Biochemist: What surface does this nanobody cover on its target, the ribonuclease P protein component from Bacteroidota?

The target sequence is: MINSQTLGRTERLKSRKLIEQVFREGKSITAFPLRLTYARSAVAMSPLQAGFTASSKNFKKATDRNRIKRLLREAYRKQKHQLQSLAPEPEGPIVLFIIYTDKELPTFTLVEEKMKQLIDKLLNQLTINP

The starting nanobody is: QVQLQESGGGLVQPGGSLRLSCAASGLTFPNYDEGWFRQAPGKEREFVAMIDGENDDGDYADSVKGRFTISRDNGKNTVYLQMDSLKPEDTAVYYCAAAQQFLRPPGAFELYYSWGQGTQVTVSS

Folding the sequences together gives this model.
């Protein structure tokens, strides 16, 4: 049985072309200080792929950005199972990118709370407009 | 190049209402996130409200939920903040913000907020 809370290599969005597609075509959802952009892509290798970042304009130290990315990944990993039930839809795989947009380092509690809100909004959006 | 212009600030009595407007120009991407932040004297900037994509749902700070409503005028690149039941604690400079996305090689997805110059809201008897 695959652990639903793991975040495997094929579930992480690393493809430059897919990231560029999300950039060009993606729809946005916000739960400040988190922002999610997503798109459907027929060429994705996995039903659900996610990428994570922190703004280089807000955080000059790479160690701070890497810390924020780890917090985002961990919060997403714990909660992504809700999205996995919708990802293999006829409209194709879902690719998404989650970014931390505030200037201050977050706590995990904040990230986890806002990740829940973000995922709930995405689920609603995909239910209404699959 | 993105320019944001706030308007609608002013002096109002407690319990009163104001509507702030933010007109944006020079935005280079569809589906912009736009919103409002505020800063009271001697305090840090705080999030007030944000609206995203095609969804009419707003995201609000707890301190303003039920009193403030964010909306977008389709086709005018204008975002509004309706502020009802105003309190002295709402006194601040209100800033409009718009998301600006960019792709940073080698495939990093970045976001930066552009900011307006602010509009003063004063709630005082």

Structural biologist: It covers several strands, their neighbouring loops and part of a helix, a surface mixing aromatic, polar and charged side chains. All the structures and binding effects here come from computation rather than measurement. Numbering is sequential along each chain, with no antibody scheme.

Biochemist: How does the binder fare with D33Y, L111F and Y113Q?

Structural biologist: Asp33 in CDR1 forms a salt bridge with target Arg35 and hydrogen bonds with Ser28 and Thr30. In CDR3, Leu111 rests against target Arg35, Ile99 and Thr101, its backbone bonding to Ser55, while Tyr113 meets Thr101. Predicted affinity decreases sharply, and no reliable pose emerges. Losing the salt bridge may contribute, but the substitutions cannot be separated.

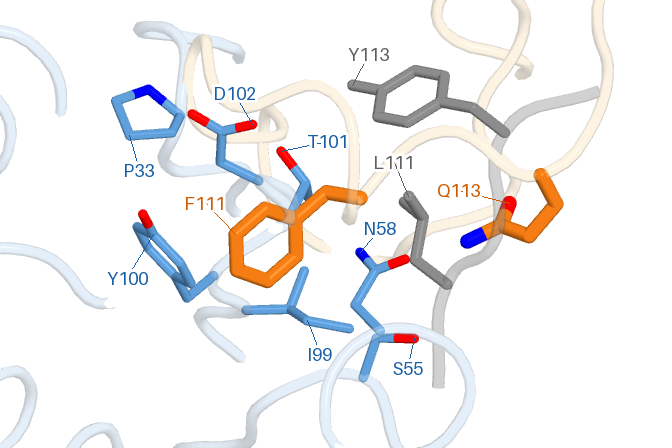
L111F and Y113Q are shown near target Ile99 and Thr101, with old side chains gray, new ones orange and target residues blue. Throughout, dashed lines are the polar contacts of just the one model drawn; the description keeps to bonds found in a majority of the models.

Biochemist: What about E54M, L103G and F109W?

Structural biologist: Glu54 in CDR2 grazes target Lys27. In CDR3, Leu103 lies against target Glu20 and Phe23, and Phe109 against Phe23, Thr37 and Phe97. This mutant is predicted to bind far more weakly than the start, with no clear placement. Removing one side chain and enlarging another could spoil the fit around Phe23.

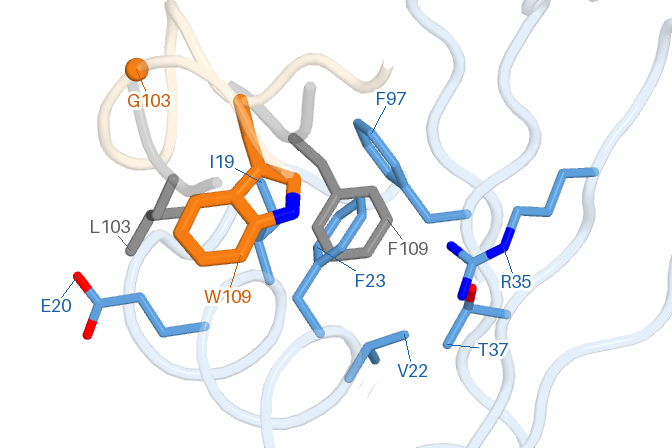
F109W and L103G appear with target Glu20, Phe23 and Phe97.

Biochemist: And Y113N alone?

Structural biologist: Tyr113 leans on Thr101 in a target loop. Predicted affinity decreases greatly from the start. The complex cannot be modelled with confidence, but I infer that the large ring provides packing that a small amide cannot.

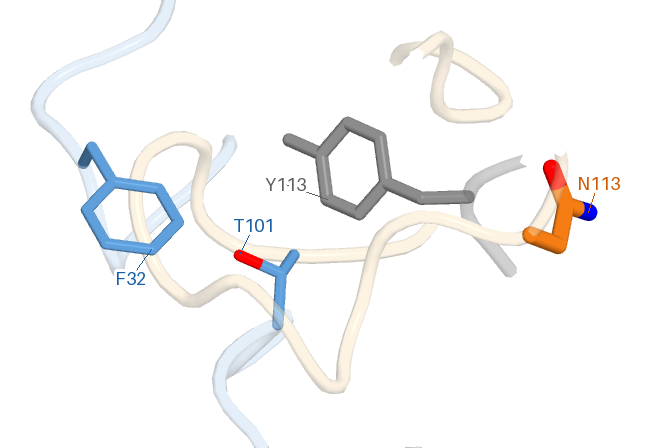
Y113N is drawn beside target Phe32 and Thr101.

Biochemist: What does F102L do?

Structural biologist: Phe102, in CDR3, only brushes target Phe23. Predicted affinity is essentially unchanged, so the start remains the running best. Leucine makes the same glancing contact, suggesting that the ring adds little here.

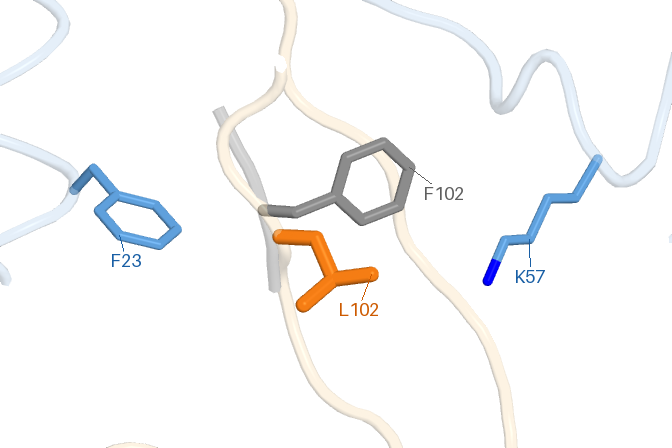
F102L is shown with target Phe23 and Lys57.

Biochemist: How about F109V?

Structural biologist: Phe109 sits between Phe23 on the target helix and Thr37 and Phe97. The mutant is predicted to bind more tightly and becomes the running best. Valine keeps both phenylalanine contacts and gives up Thr37, while binder Asn31 gains contact with target Ser28, and binder Pro106 with target Arg16. A smaller hydrophobic group may let the loops settle closer.

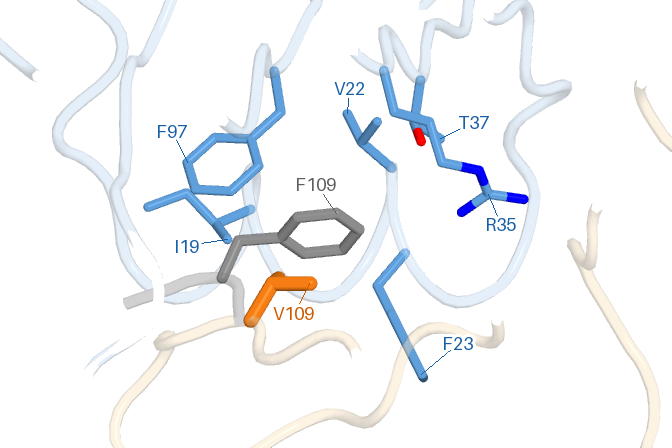
F109V appears among target Phe23, Thr37 and Phe97.

Biochemist: With Val109 carried forward, what follows from D52K and D59I?

Structural biologist: Both are in CDR2. Asp52 touches target Ile29 and Thr30; Asp59 touches target Ala31 and hydrogen-bonds to the Phe32 backbone. Predicted affinity decreases steeply, leaving no dependable pose. Isoleucine's side chain cannot make that bond, and added positive charge may sit badly near the target's lysines.

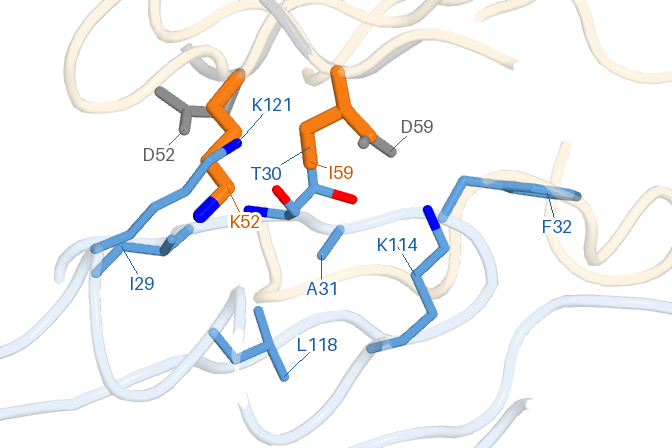
D59I and D52K are shown along target Ile29, Thr30, Ala31 and Phe32.

Biochemist: And D33Q, F102I and Y113L together?

Structural biologist: In the running best, Asp33 contacts target Thr30 and pairs with Arg35, Phe102 skims target Phe23, and Tyr113 both touches and hydrogen-bonds to target Thr101. The mutant is predicted to bind much more weakly, and its position is uncertain. The missing charge and missing tyrosine are both plausible causes.

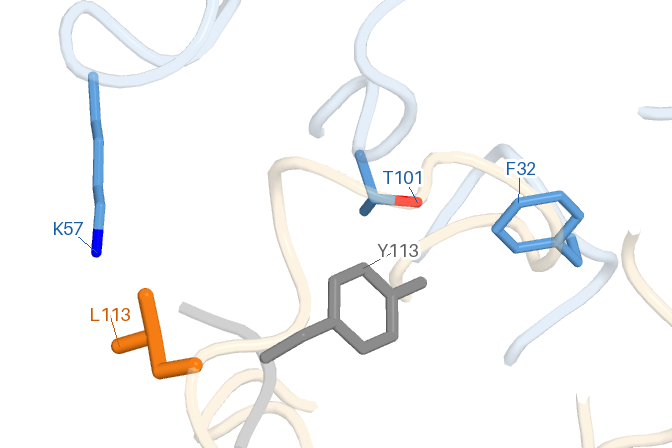
Y113L is drawn with target Phe32, Lys57 and Thr101.

Biochemist: What if D33Q comes with Y113F?

Structural biologist: Those again replace the partners of target Arg35 and Thr101. There is a large decrease in predicted affinity, without a trustworthy pose. Keeping the ring is therefore insufficient in this combination, though the cost could lie in the aspartate's charge, the tyrosine's hydroxyl or both.

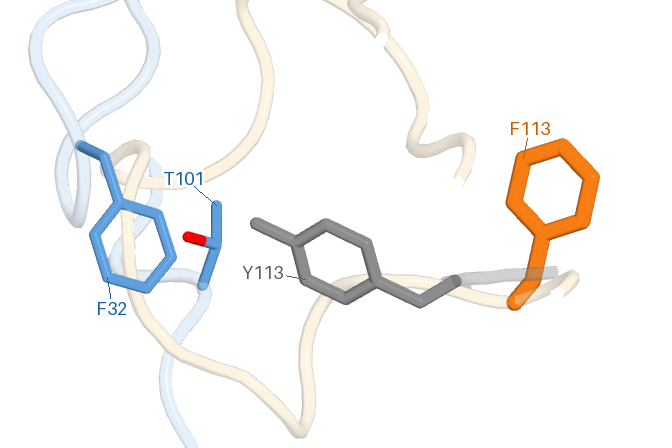
Y113F appears next to target Phe32 and Thr101.

Biochemist: What happens with D57H and Q101K?

Structural biologist: Asp57 in CDR2 has no consistent target contact in this design. Gln101 in CDR3 lies against target Phe23 and Arg35, hydrogen-bonding to Arg35 and Thr37. Predicted affinity decreases markedly, and no convincing complex forms. Lysine beside Arg35 could be repelled, although the histidine may also matter.

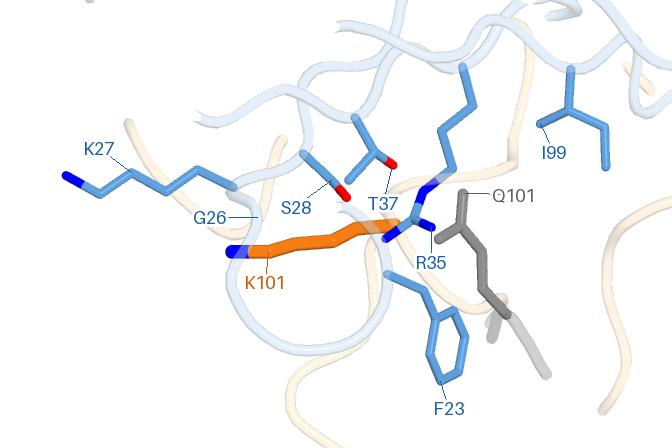
Q101K is shown near target Phe23, Arg35 and Thr37.

Biochemist: How do D52I, N55T and L111S fare?

Structural biologist: Asp52 rests on target Ile29 and Thr30, Asn55 in CDR2 hardly reaches target Gln125, and Leu111 meets target Ile99 and Thr101. Predicted affinity increases, and all three join the running best. Ile52 spans target Ser28 through Thr30, and Thr55 hydrogen-bonds to the Ser28 backbone. Ser111 gives up leucine's packing, but its backbone bonds to target Ser55.

Elsewhere, binder Glu54 engages target Ser28 and Arg35, while binder Asn31 leaves those residues and Gly26 for Phe23. A better fit of CDR2 along the strand may explain the gain, but no single substitution can be credited.

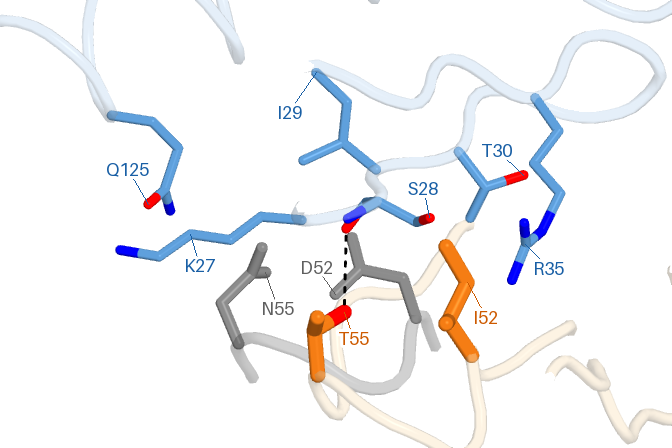
D52I and N55T are drawn along target Lys27, Ser28, Ile29 and Thr30.

Biochemist: On that background, what about T55V, L103P and P105G?

Structural biologist: Thr55 bonds to the target's Ser28 backbone, Leu103 covers target Glu20 and Phe23, and Pro105 in CDR3 grazes Glu20. This mutant is predicted to bind far more weakly, with no settled pose. Valine lacks the bonding hydroxyl, and moving a proline could reshape CDR3.

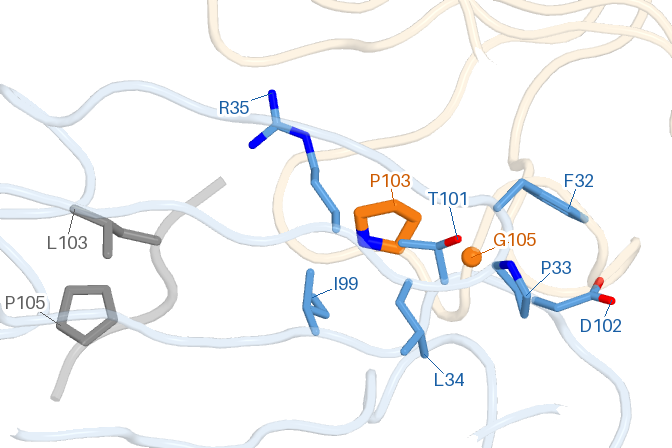
L103P and P105G appear with target Phe32, Arg35 and Ile99.

Biochemist: And P105G with G107R?

Structural biologist: Pro105 lightly touches Glu20 on the target helix, and the Gly107 backbone hydrogen-bonds to it. Predicted affinity decreases heavily. Without a reliable pose, I can only suggest that this turn depends on proline's rigidity, glycine's freedom or both.

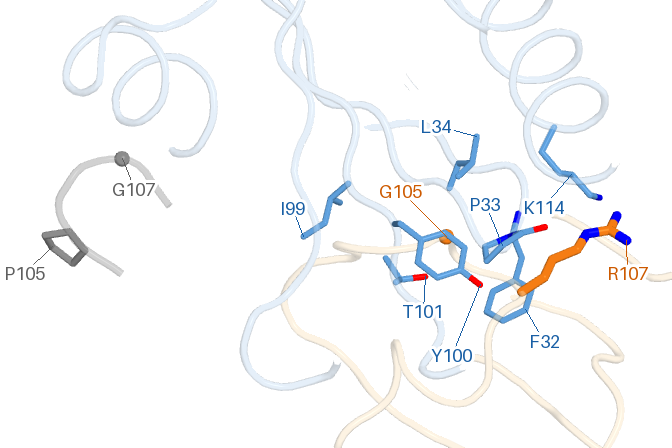
G107R and P105G are shown with target Phe32, Ile99 and Thr101.

Biochemist: What does E110W change?

Structural biologist: Glu110 in CDR3 hydrogen-bonds to target Ser55 and Ser56, including the latter's backbone. The mutant is predicted to bind much more weakly. Tryptophan retains a bond to Ser56 and leans on target Lys57, while binder Val109 reaches target Thr53. However, binder Glu54 and Gly107 lose their bonds to target Ser28 and Glu20, respectively. A carboxylate probably satisfies this polar loop better than a bulky ring.

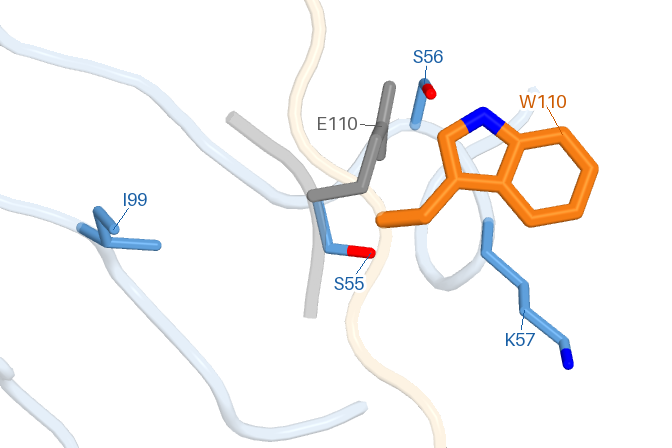
E110W is drawn beside target Ser55, Ser56 and Lys57.

Biochemist: And F102P?

Structural biologist: In the running best, Phe102 lies against target Lys57. Predicted affinity decreases sharply. Proline contacts target Phe23, but binder Asn31 and Gln101 lose that residue, and binder Leu103 loses target Glu20. Since leucine is tolerated here in the starting design, proline's backbone constraint is a likelier cause than loss of the aromatic ring.

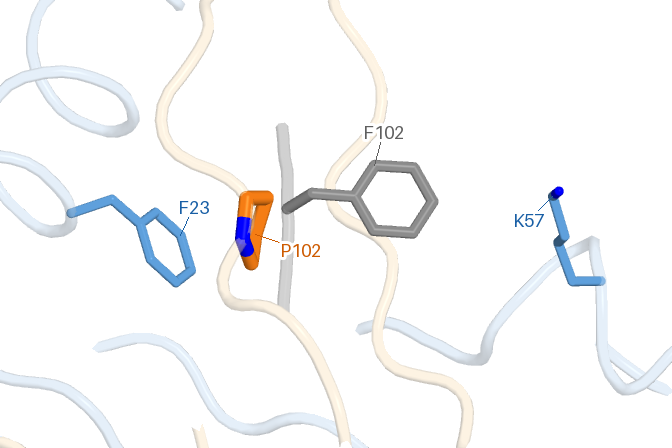
F102P appears with target Phe23 and Lys57.

Biochemist: What comes of I52Y, E54W and D59M?

Structural biologist: Ile52 covers target Ser28 through Thr30, and Glu54 bonds to Ser28 and pairs with target Arg35. Asp59 meets target Ala31 and the Phe32 backbone, with a salt bridge to Lys114. Predicted affinity decreases greatly, and the placement is unresolved. Bulkier residues may crowd the strand while removing favorable charges.

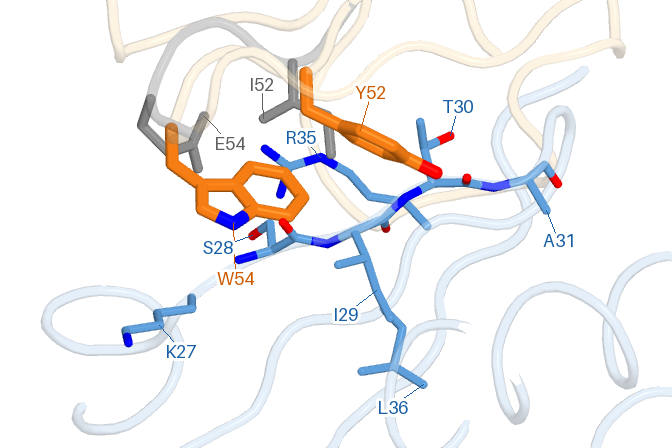
E54W and I52Y are shown near target Ser28, Thr30 and Arg35.

Biochemist: How about E54N and G58T?

Structural biologist: Glu54 has those links to target Ser28 and Arg35, and the backbone of Gly58, also in CDR2, bonds to target Lys121. The mutant is predicted to bind more tightly, so both substitutions enter the running best. Asn54 hydrogen-bonds to the target backbone at Gly26 and Ser28, Thr58 keeps the Lys121 bond, and binder Asp59 gains target Thr30.

Binder Asn31, Asp33 and Ile52 lose packing against target Phe23, Arg35 and Ile29, respectively. The amide's backbone bonds may outweigh these losses and the missing salt bridge, though threonine could contribute too.

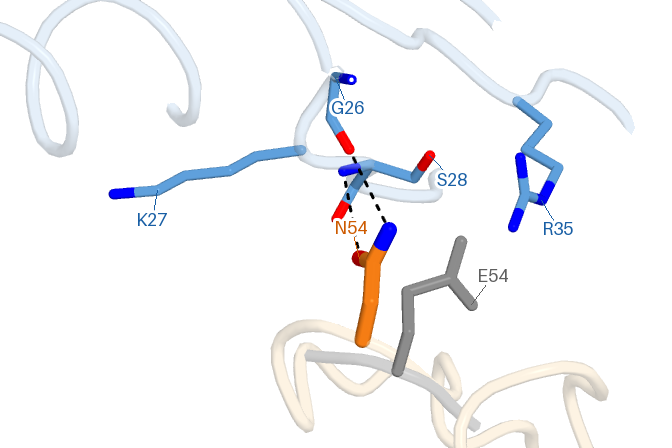
E54N is drawn with target Gly26, Ser28 and Arg35.

Biochemist: What about N54R, D57Y and Y113I?

Structural biologist: Asn54 makes those backbone bonds, and Tyr113 touches target Thr101. Asp57 now contacts target Ile29, bonds to the Thr30 backbone and pairs with Lys121. Predicted affinity decreases steeply, with no credible pose. Each substitution could remove a useful interaction, so the cause remains open.

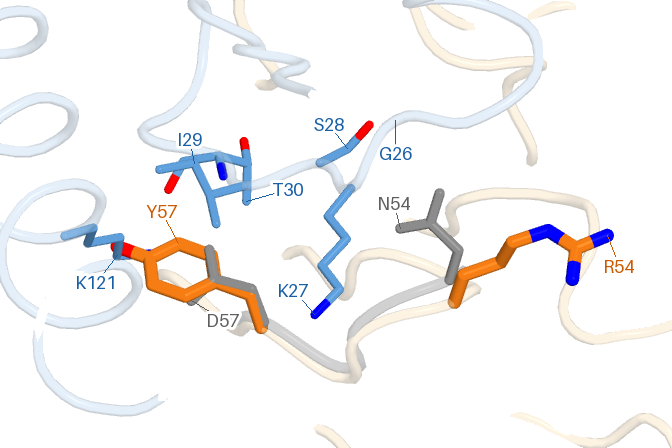
D57Y and N54R appear near target Gly26, Ser28, Thr30 and Lys121.

Biochemist: And D59V by itself?

Structural biologist: Asp59 sits against target Thr30 and Ala31 and hydrogen-bonds to the Phe32 backbone. This mutant is predicted to bind far more weakly and cannot be placed reliably. The single substitution suggests that aspartate's hydrogen bond or charge matters, consistent with the mutants containing isoleucine or methionine here.

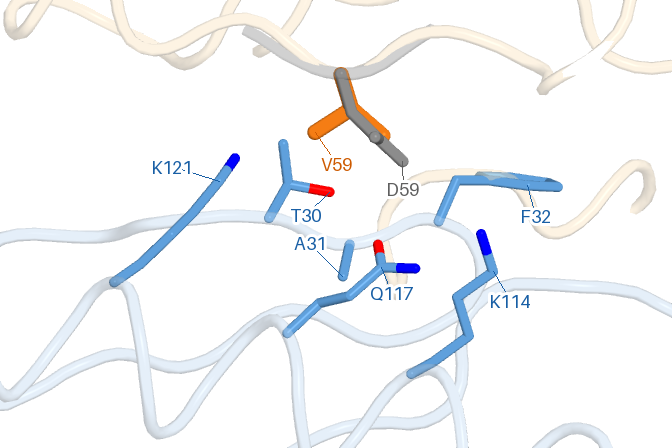
D59V is shown beside target Thr30, Ala31 and Phe32.

Biochemist: Which design is best overall?

Structural biologist: The one combining D52I, E54N, N55T, G58T, F109V and L111S. It is predicted to bind far more tightly than the start, with a confidently modelled interface.

Its sequence is: QVQLQESGGGLVQPGGSLRLSCAASGLTFPNYDEGWFRQAPGKEREFVAMIIGNTDDTDYADSVKGRFTISRDNGKNTVYLQMDSLKPEDTAVYYCAAAQQFLRPPGAVESYYSWGQGTQVTVSS

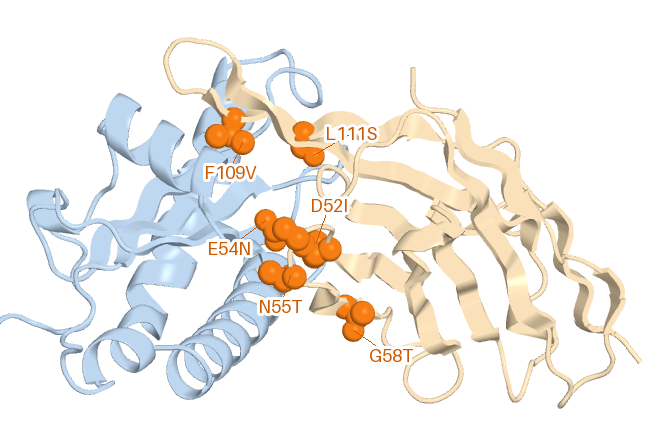
The whole final complex is shown with the target pale blue, the binder pale orange and side chains that differ from the start as orange spheres.

Biochemist: So what does this target want from a binder?

Structural biologist: The predictions favor a CDR2 that follows the target backbone from Gly26 to Phe32. Short polar side chains at binder Asn54, Thr55, Asp57 and Asp59 supply hydrogen bonds, with Ile52 packing alongside. Binder Asp33 and Asp57 complement target Arg35 and Lys121, while framework Phe37 and Phe47 cover target Phe32.

In CDR3, they favor Gln101, hydrophobic Leu103 and compact Val109 around target Phe23, Glu110 at the target's serine loop, and Tyr113 against target Thr101. Single substitutions support the choices at binder positions 59, 109, 110 and 113; the others rest on contacts or combined changes.

They disfavor a hydrophobic residue at 59, proline at 102, tryptophan at 110 and a small amide at 113. Less certainly, they also argue against bulky or positive residues along CDR2, lysine near target Arg35, and disturbing the proline and glycine in the CDR3 turn.